# Mutating an antibody Fv against a Cedecea neteri ANR family transcriptional regulator

Target sequence: MAKIVEHAARNNFGQYAVGAGRAEREGQWLKAALLWRNAHASARDGACREWAEIRIAFCEKAKSRGWRGSHECQGV

Starting Fv: VH: QVQLQQPGAELVKPGASVKLSCKASGYTFTSHFMHWVKQRPGRGLEWIGRIDPKSGNTKYNEKFKSKATLTVDKPSSTAYMQLSSLTSEDSAVYYCAREESWVPTSMAYWGQGTTVTVSS VL: QAVVTQESALTTSPGETVTLTCRSSTGDVAYLSGDNWVQEKPDHLFTGLIGGNNSRVPGVPARFSGSLIGNKAALTITGAQTEDEAIYFCALLIGLVWVFGGGTKLTVL

The two are predicted to dock like this:
């Protein structure tokens, strides 16, 4: 029972993080930042929370600089 | 049964430093972020920062970056906040507050606060 | 320099529903996604009520609920009790820094 509950909590972070990643790839930087903020609020461990913080900052910088999504620049 | 024990008062001189303690019990100390909050009469609450006791990683309110240093001592389950170069502006009640595991980022459980008085 | 604004005081009666609000000077709270509601009772007794995604902290009475109303965060007490007389602070996560409002003094009766 406790193991099942822990996986459910991580799934909430994971769902937001997956959606945020998709939004980043599409260059939808505001949408991505909002999804990372939801992931941040769902994070139960420090590594996940710090990663969300890093991604929020990245998305805000990318928006201010007008960057395109990564799938528009396929490859390295 | 979560308990955060703080000393009731500290009387300090201007220019000195003080190290405030927050002794945790009733839970696994390294599993929950600890926040620190300042309360001055008539000024409400100000968030100082938080620390991840597992890694020692900190995040500070920019206003407090040069004033406060957050640390932990894992063996004693104690969080610390050092306040440096004290002035009358630092006279306040200082709280530690632990997050709730099922409601991340919540400041759910609070210590009773330490009243710091900076007087010449 | 973000400012978080709350009503300074509200009066209600036992059994009534009362809603406290929390607004950010930087914009719509829906885009901040992080709030905290804490209760202060006499002698600096602080208790967290709501956090994260408007979730109630375990053990907090069900009459307390968090929500978004318009562009503000809201704490609703459905069926206020005399013991709910307290000061209520909200905090909003702005720029990854928690910013507290000035607090609302709730008087019951």
């Amino acid at each position: 029972m406790a193991k099942i509950v822990e996986h459910a909590a991580r799934n909430n972070f994971g769902q937001y993080a997956v959606g945020a990643g998709r939004a980043e790839r599409e260059g939808q930087w505001l949408k991505a930042a909002l999804l990372w903020r939801n992931a941040h609020a769902s994070a139960r461990d420090g590594a996940c929370r710090e990663w969300a913080e890093i991604r929020i900052a990245f998305c805000e910088k990318a928006k201010s600089r007008g960057w395109r999504g990564s799938h528009e620049c396929q490859g390295v | 049964q979560v308990q955060l024990q703080q000393p009731g008062a500290e009387l300090v001189k201007p220019g000195a430093s003080v190290k405030l303690s927050c002794k945790a019990s009733g839970y696994t100390f390294t599993s929950h972020f600890m926040h620190w909050v300042k309360q001055r009469p008539g000024r409400g609450l100000e968030w100082i920062g938080r620390i991840d006791p597992k890694s020692g990683n900190t995040k500070y309110n920019e206003k407090f970056k040069s004033k406060a240093t957050l640390t932990v001592d894992k063996p004693s389950s104690t969080a610390y906040m050092q306040l440096s170069s004290l002035t009358s502006e630092d006279s306040a009640v200082y709280y530690c507050a632990r997050e709730e595991s099922w409601v991340p980022t919540s400041m759910a459980y609070w210590g009773q606060g330490t009243t710091v008085t900076v007087s010449s | 320099q973000a400012v978080v604004t709350q009503e300074s005081a509200l009066t209600t009666s036992p059994g009534e529903t009362v809603t406290l609000t929390c607004r950010s000077s930087t914009g719509d709270v829906a885009y901040l996604s992080g709030d905290n509601w804490v209760q202060e009772k006499p002698d600096h007794l602080f208790t967290g009520l709501i956090g994260g995604n408007n979730s109630r902290v375990p053990g907090v009475p069900a009459r307390f609920s968090g929500s978004l109303i318009g562009n503000k965060a809201a704490l609703t007490i459905t069926g206020a009790q005399t013991e709910d007389e307290a000061i209520y602070f909200c905090a909003l996560l702005i720029g990854l820094v928690w910013v507290f409002g000035g607090g609302t003094k709730l008087t019951v009766l």

The site on this ANR family regulator is mostly helical, running from L34 to E60 with a short loop at A43 and R44. It presents arginines (R37, R44, R49) as well as glutamates (E50, E53). Numbering is sequential along each chain, with no antibody scheme applied.

At the start, heavy F33 rests on target G46 and R49, while heavy E99 and R50 form salt bridges with target R49 and E53. Heavy W102 and P104 cover the target's loop. Light Y31, S33 and L96 meet its helices at L34, R37 and E53/I56, respectively.

All structures and binding changes here are computed by a model, and none is measured. Each round mutates the best design so far and is compared with it.

## Round 1: light Y31R

Light Y31R leaves predicted binding about the same and is not kept. The tyrosine lies against target L34, whereas the arginine only grazes R37. Heavy P104 gains contact with target R44, and light N53 a hydrogen bond to S42. Either the ring contributes little or these gains offset its loss.

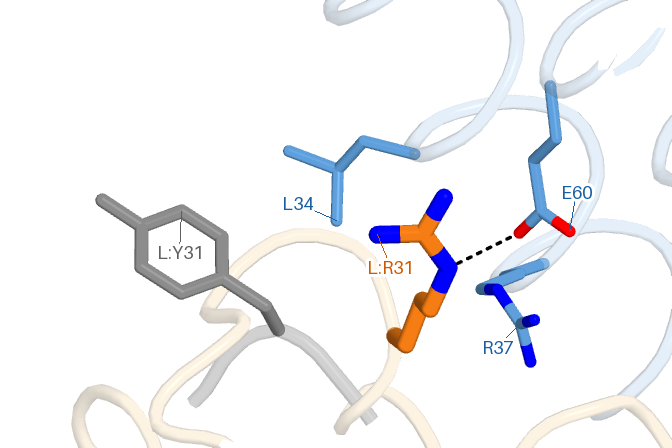
Light Y31R near target L34, R37 and E60, with the old side chain gray, the new one orange and target residues blue. These views use one predicted model apiece and draw its polar contacts as dashes; a bond that most other predictions lack is treated as absent in the text.

## Round 2: heavy R50K/P104V

Heavy R50K/P104V is predicted to weaken binding and is dropped. Heavy R50 pairs with target E53 despite the nearby positive R49, and heavy P104 sits on A43. The variant cannot be placed reliably, so this round does not show which mutation is responsible.

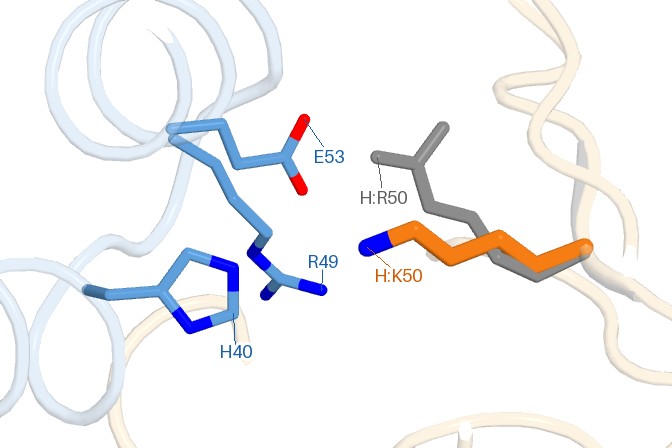
Heavy R50K, laid onto the earlier design's pose, near target H40, R49 and E53.

## Round 3: heavy P104D

Heavy P104D is predicted to destabilize the complex severely and is discarded. The proline's contact with target A43 gives way to an uncertain binding geometry. Proline offers a compact nonpolar surface and restrains the backbone, and CDR-H3 may need both here.

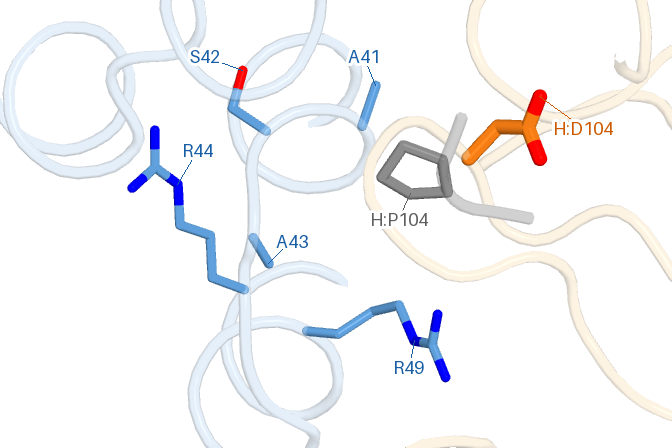
Heavy P104D beside target A41 through R44 and R49.

## Round 4: heavy F33Y/T105N, light Y31D/N53K

Heavy F33Y/T105N with light Y31D/N53K is a far poorer predicted binder, and the starting design stays. Two mutations alter rings that touch the target, heavy F33 at G46 and R49 and light Y31 at L34. Heavy T105 only brushes target H40 and R49, and light N53 has no consistent partner. No dependable pose emerges, and the four effects cannot be separated.

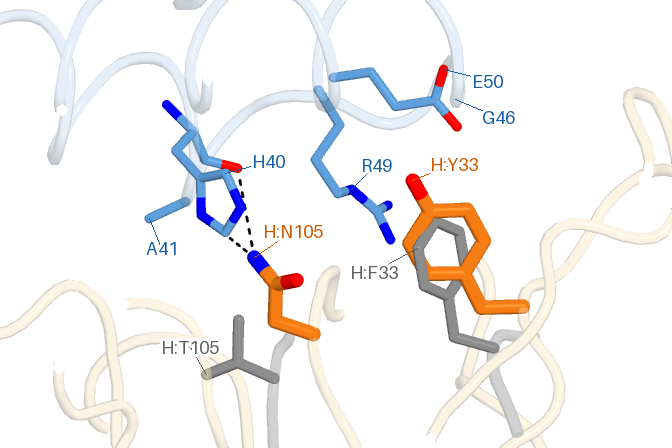
Heavy F33Y/T105N near target H40, G46, R49 and E50.

## Round 5: heavy D52N/W102D/T105N, light N53S

Heavy D52N/W102D/T105N with light N53S is predicted to improve binding and becomes the best design so far. Heavy D52 faces the like charge of target E50, whereas the neutral N52 hydrogen-bonds to it, although heavy N57 loses its own bond to E50. Heavy N105 goes beyond the threonine's faint contacts, hydrogen-bonding to target R49 and the backbone of H40.

Heavy D102 gives up the tryptophan's packing and only skims target R44, while light S53 grazes A41. Relieved repulsion and new hydrogen bonds plausibly explain the gain, but no mutation is isolated. T105N also appears in round 4, so it is no guarantee of improvement.

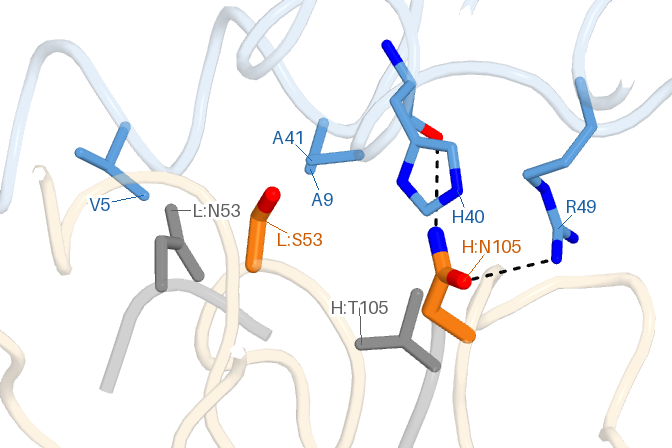
Heavy T105N and light N53S near target H40, A41 and R49.

## Round 6: heavy F33G/S101D

Heavy F33G/S101D is predicted to impair binding sharply and is set aside. Glycine removes the ring covering target G46 and R49, and aspartate adds charge where heavy S101 lightly touches R44. The resulting pose is uncertain. An empty space over G46 is one possible cause.

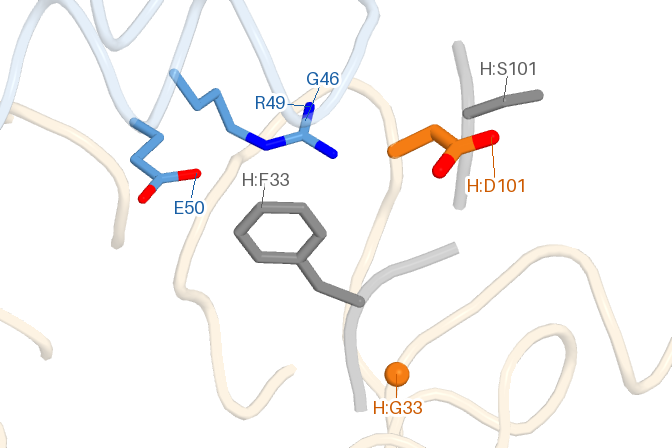
Heavy F33G/S101D with target G46, R49 and E50.

## Round 7: heavy F33V, light S33G

Heavy F33V with light S33G greatly diminishes predicted binding, so neither is kept. Both shrink side chains that lie on the target, heavy F33 on G46 and R49 and light S33 on R37, and no reliable pose remains. Tyrosine, glycine and valine at heavy 33 all appear in much poorer designs. This suggests a close fit for phenylalanine, though none is tested alone.

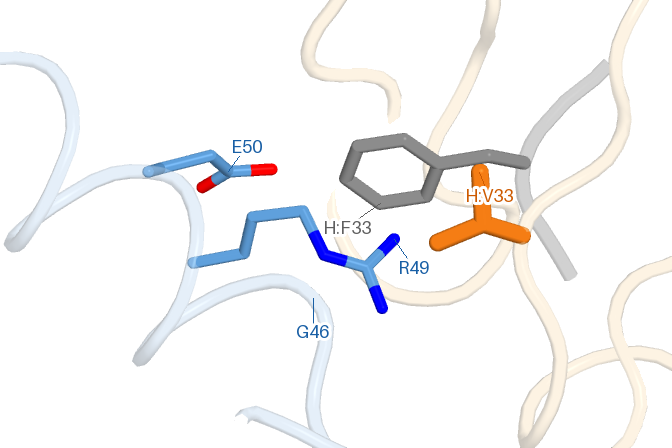
Heavy F33V opposite target G46, R49 and E50.

## Round 8: light G34E

Light G34E is predicted to boost binding substantially and is carried forward. The glycine has no lasting target contact. Glutamate reaches across to hydrogen-bond with target H40 and lie against H40 and A41, while light L96 loses a contact with H40 gained in round 5. The gain belongs to this one mutation, probably because it fills unused space and gives the histidine a polar partner.

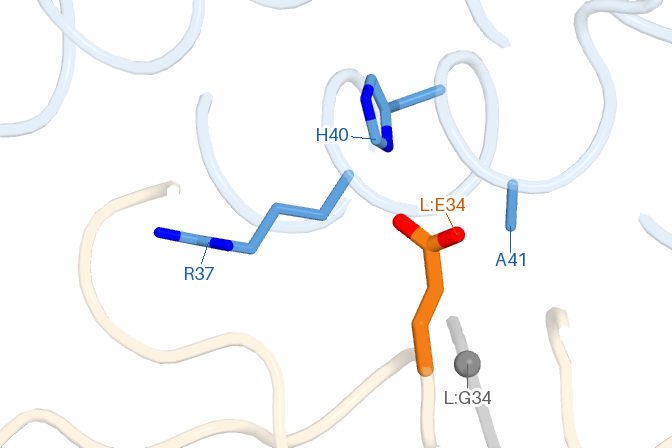
Light G34E near target R37, H40 and A41.

## Round 9: heavy P104W, light L96K

Heavy P104W with light L96K is a much poorer predicted binder and goes no further. Heavy P104 fits against target A43 and R44, and light L96 against E53 and I56. The variant has no trustworthy pose. Tryptophan may disturb the loop's fit, and lysine, although it could pair with E53, is a less natural neighbor for I56.

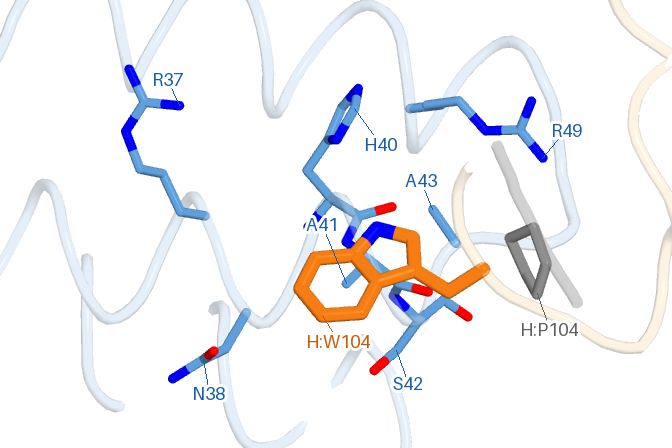
Heavy P104W, laid onto the earlier design's pose, near target H40 through A43 and R49.

## Round 10: light L93K

Light L93K is predicted to destabilize the complex strongly and is not adopted. The leucine only brushes target R37 and H40, yet with lysine the Fv cannot be placed reliably. A positive charge near R37 may be unfavorable, or the leucine may help shape CDR-L3.

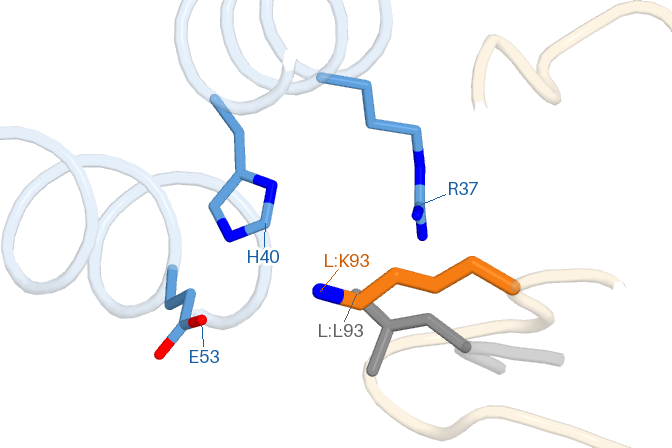
Light L93K near target R37, H40 and E53.

## Round 11: heavy E100D, light D35Q

Heavy E100D with light D35Q is predicted to strengthen binding, giving a new best design so far. One mutation shortens an acidic side chain and the other removes a negative charge. Neither position touches the target consistently before or after, so the contacts do not explain the gain.

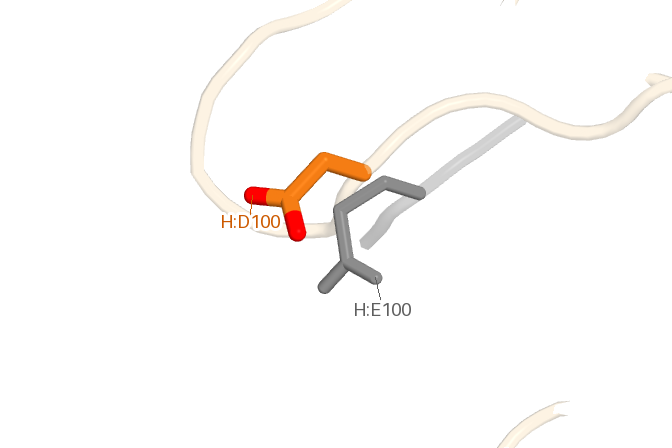
Heavy E100D, with no target residue close enough to be drawn.

## Round 12: heavy R50K

Heavy R50K makes little difference to predicted binding, and arginine stays. Lysine preserves the salt bridge to target E53, while heavy F33 and N57 gain contacts with E50. Either positive side chain seems to serve. This points toward heavy P104V as the problem in round 2, although the surrounding design has changed.

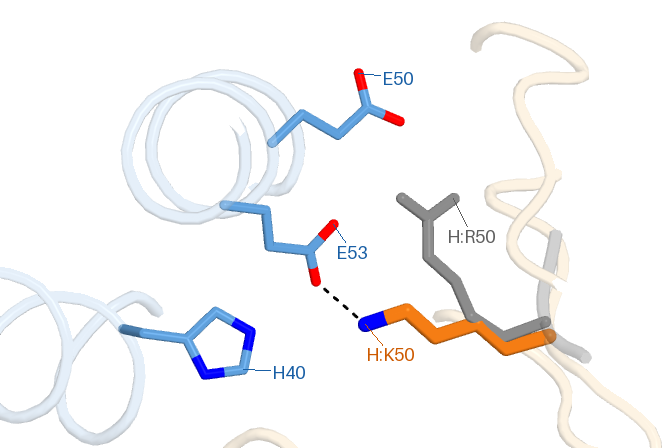
Heavy R50K near target H40, E50 and E53.

## Round 13: heavy S55K/N57R, light Y31N/L96H

Heavy S55K/N57R with light Y31N/L96H is predicted to weaken binding markedly and is dropped. Heavy R57 adds a salt bridge to target E50, but K55 loses the serine's hydrogen bond to that residue. Light H96 gives up the leucine's packing on target E53 and I56, and light N31 loses a faint touch on R37. The losses apparently outweigh both the salt bridge and a new contact between light V29 and target L34.

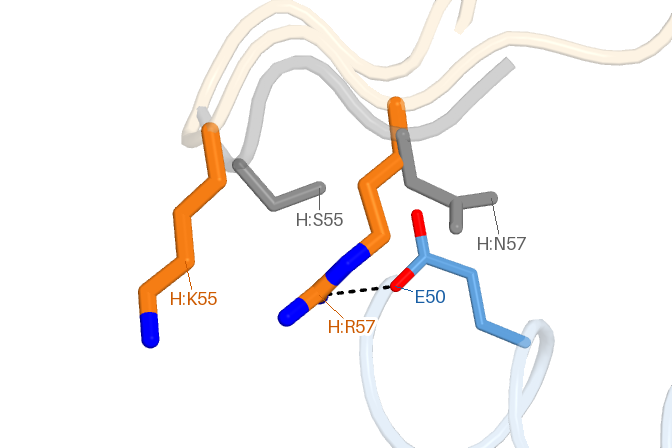
Heavy S55K/N57R beside target E50.

## Round 14: light L93I/I94L

Light L93I/I94L diminishes predicted binding and is not kept. In the best design so far, the backbone of light L93 hydrogen-bonds to target R37, whereas I93 only grazes R37 and H40. Light S33 also loses contact with R37, though heavy P104 gains one with S42. Light 94 stays clear of the target. Moving the side-chain branches may shift CDR-L3 enough to loosen its hold on R37.

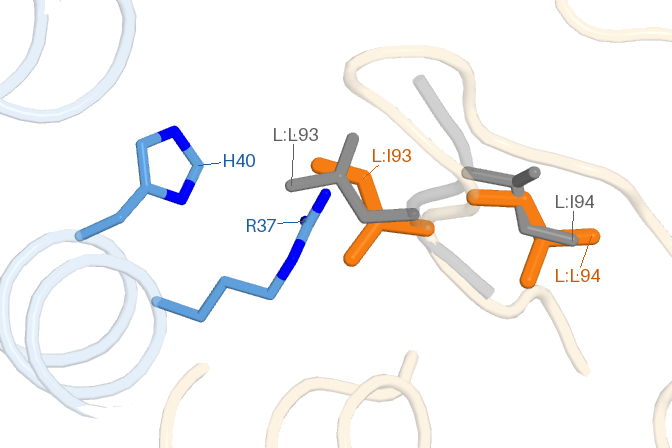
Light L93I/I94L near target R37 and H40.

## Round 15: light S55N

With light S55N, predicted binding is essentially unchanged, and serine is retained. Neither side chain engages the target consistently. Heavy N52 loses its packing on target E50, with no evident cost.

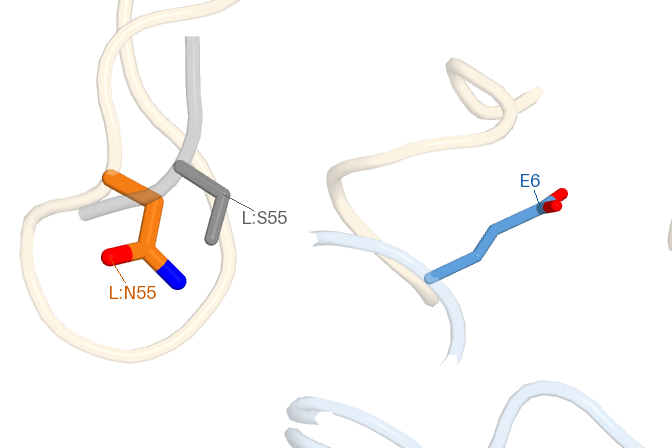
Light S55N with target E6.

## Round 16: heavy S101L/P104F, light R56N/G95L

Heavy S101L/P104F with light R56N/G95L is predicted to impair binding severely and is discarded. Heavy L101 trades a backbone hydrogen bond to target R44 for packing on D45 and R49. Heavy F104 loses the proline's contacts with A43 and R44, and a salt bridge now linking heavy D102 to R44 disappears. The light mutations change little at the interface. Losing the hold on the target's loop is the likeliest explanation.

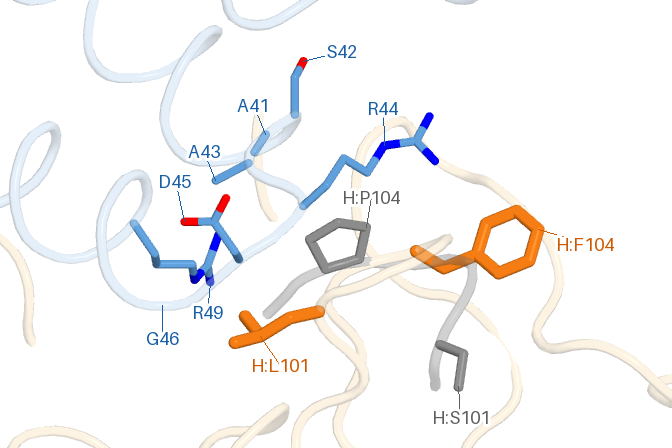
Heavy S101L/P104F near target A43 through G46 and R49.

## The resulting design

The overall best comes from round 11 and carries heavy D52N/E100D/W102D/T105N and light G34E/D35Q/N53S. It is a far better predicted binder than the starting Fv, and its interface is modelled with confidence.

Final Fv: VH: QVQLQQPGAELVKPGASVKLSCKASGYTFTSHFMHWVKQRPGRGLEWIGRINPKSGNTKYNEKFKSKATLTVDKPSSTAYMQLSSLTSEDSAVYYCAREDSDVPNSMAYWGQGTTVTVSS VL: QAVVTQESALTTSPGETVTLTCRSSTGDVAYLSEQNWVQEKPDHLFTGLIGGSNSRVPGVPARFSGSLIGNKAALTITGAQTEDEAIYFCALLIGLVWVFGGGTKLTVL

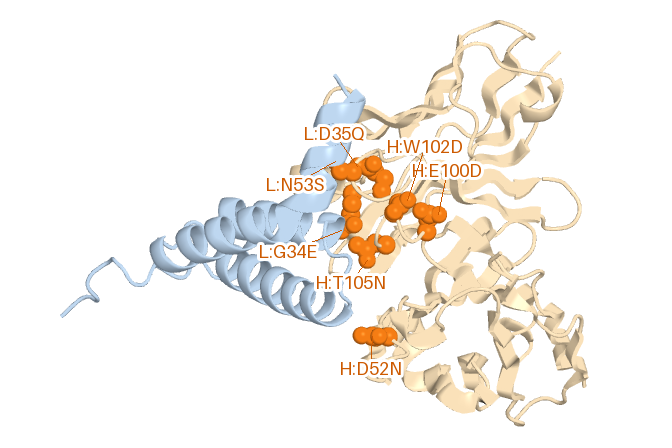
The whole final complex, with the target pale blue, the binder pale orange and side chains that differ from the start as orange spheres.

## What this target wants

The predictions favor polar partners for target H40. Glutamate at light 34 is the clearest single gain, and heavy N105 links H40 to R49. Target R49 and R44 pair with the acidic heavy E99 and D102. On the acidic side, target E53 takes arginine or lysine at heavy 50, while E50 is met by the neutral heavy N52, S55 and N57.

The favored nonpolar contacts are heavy F33 over target G46 and R49, heavy P104 against A43 and R44, and light L96 on E53 and I56. Light A30, S33 and L93 hold target R37, partly through backbone hydrogen bonds.

The predictions argue against an acid facing target E50 and against replacing heavy F33, heavy P104, light L93 or light L96. Of these, only heavy P104D and light L93K are tested alone, so the other cautions are less certain.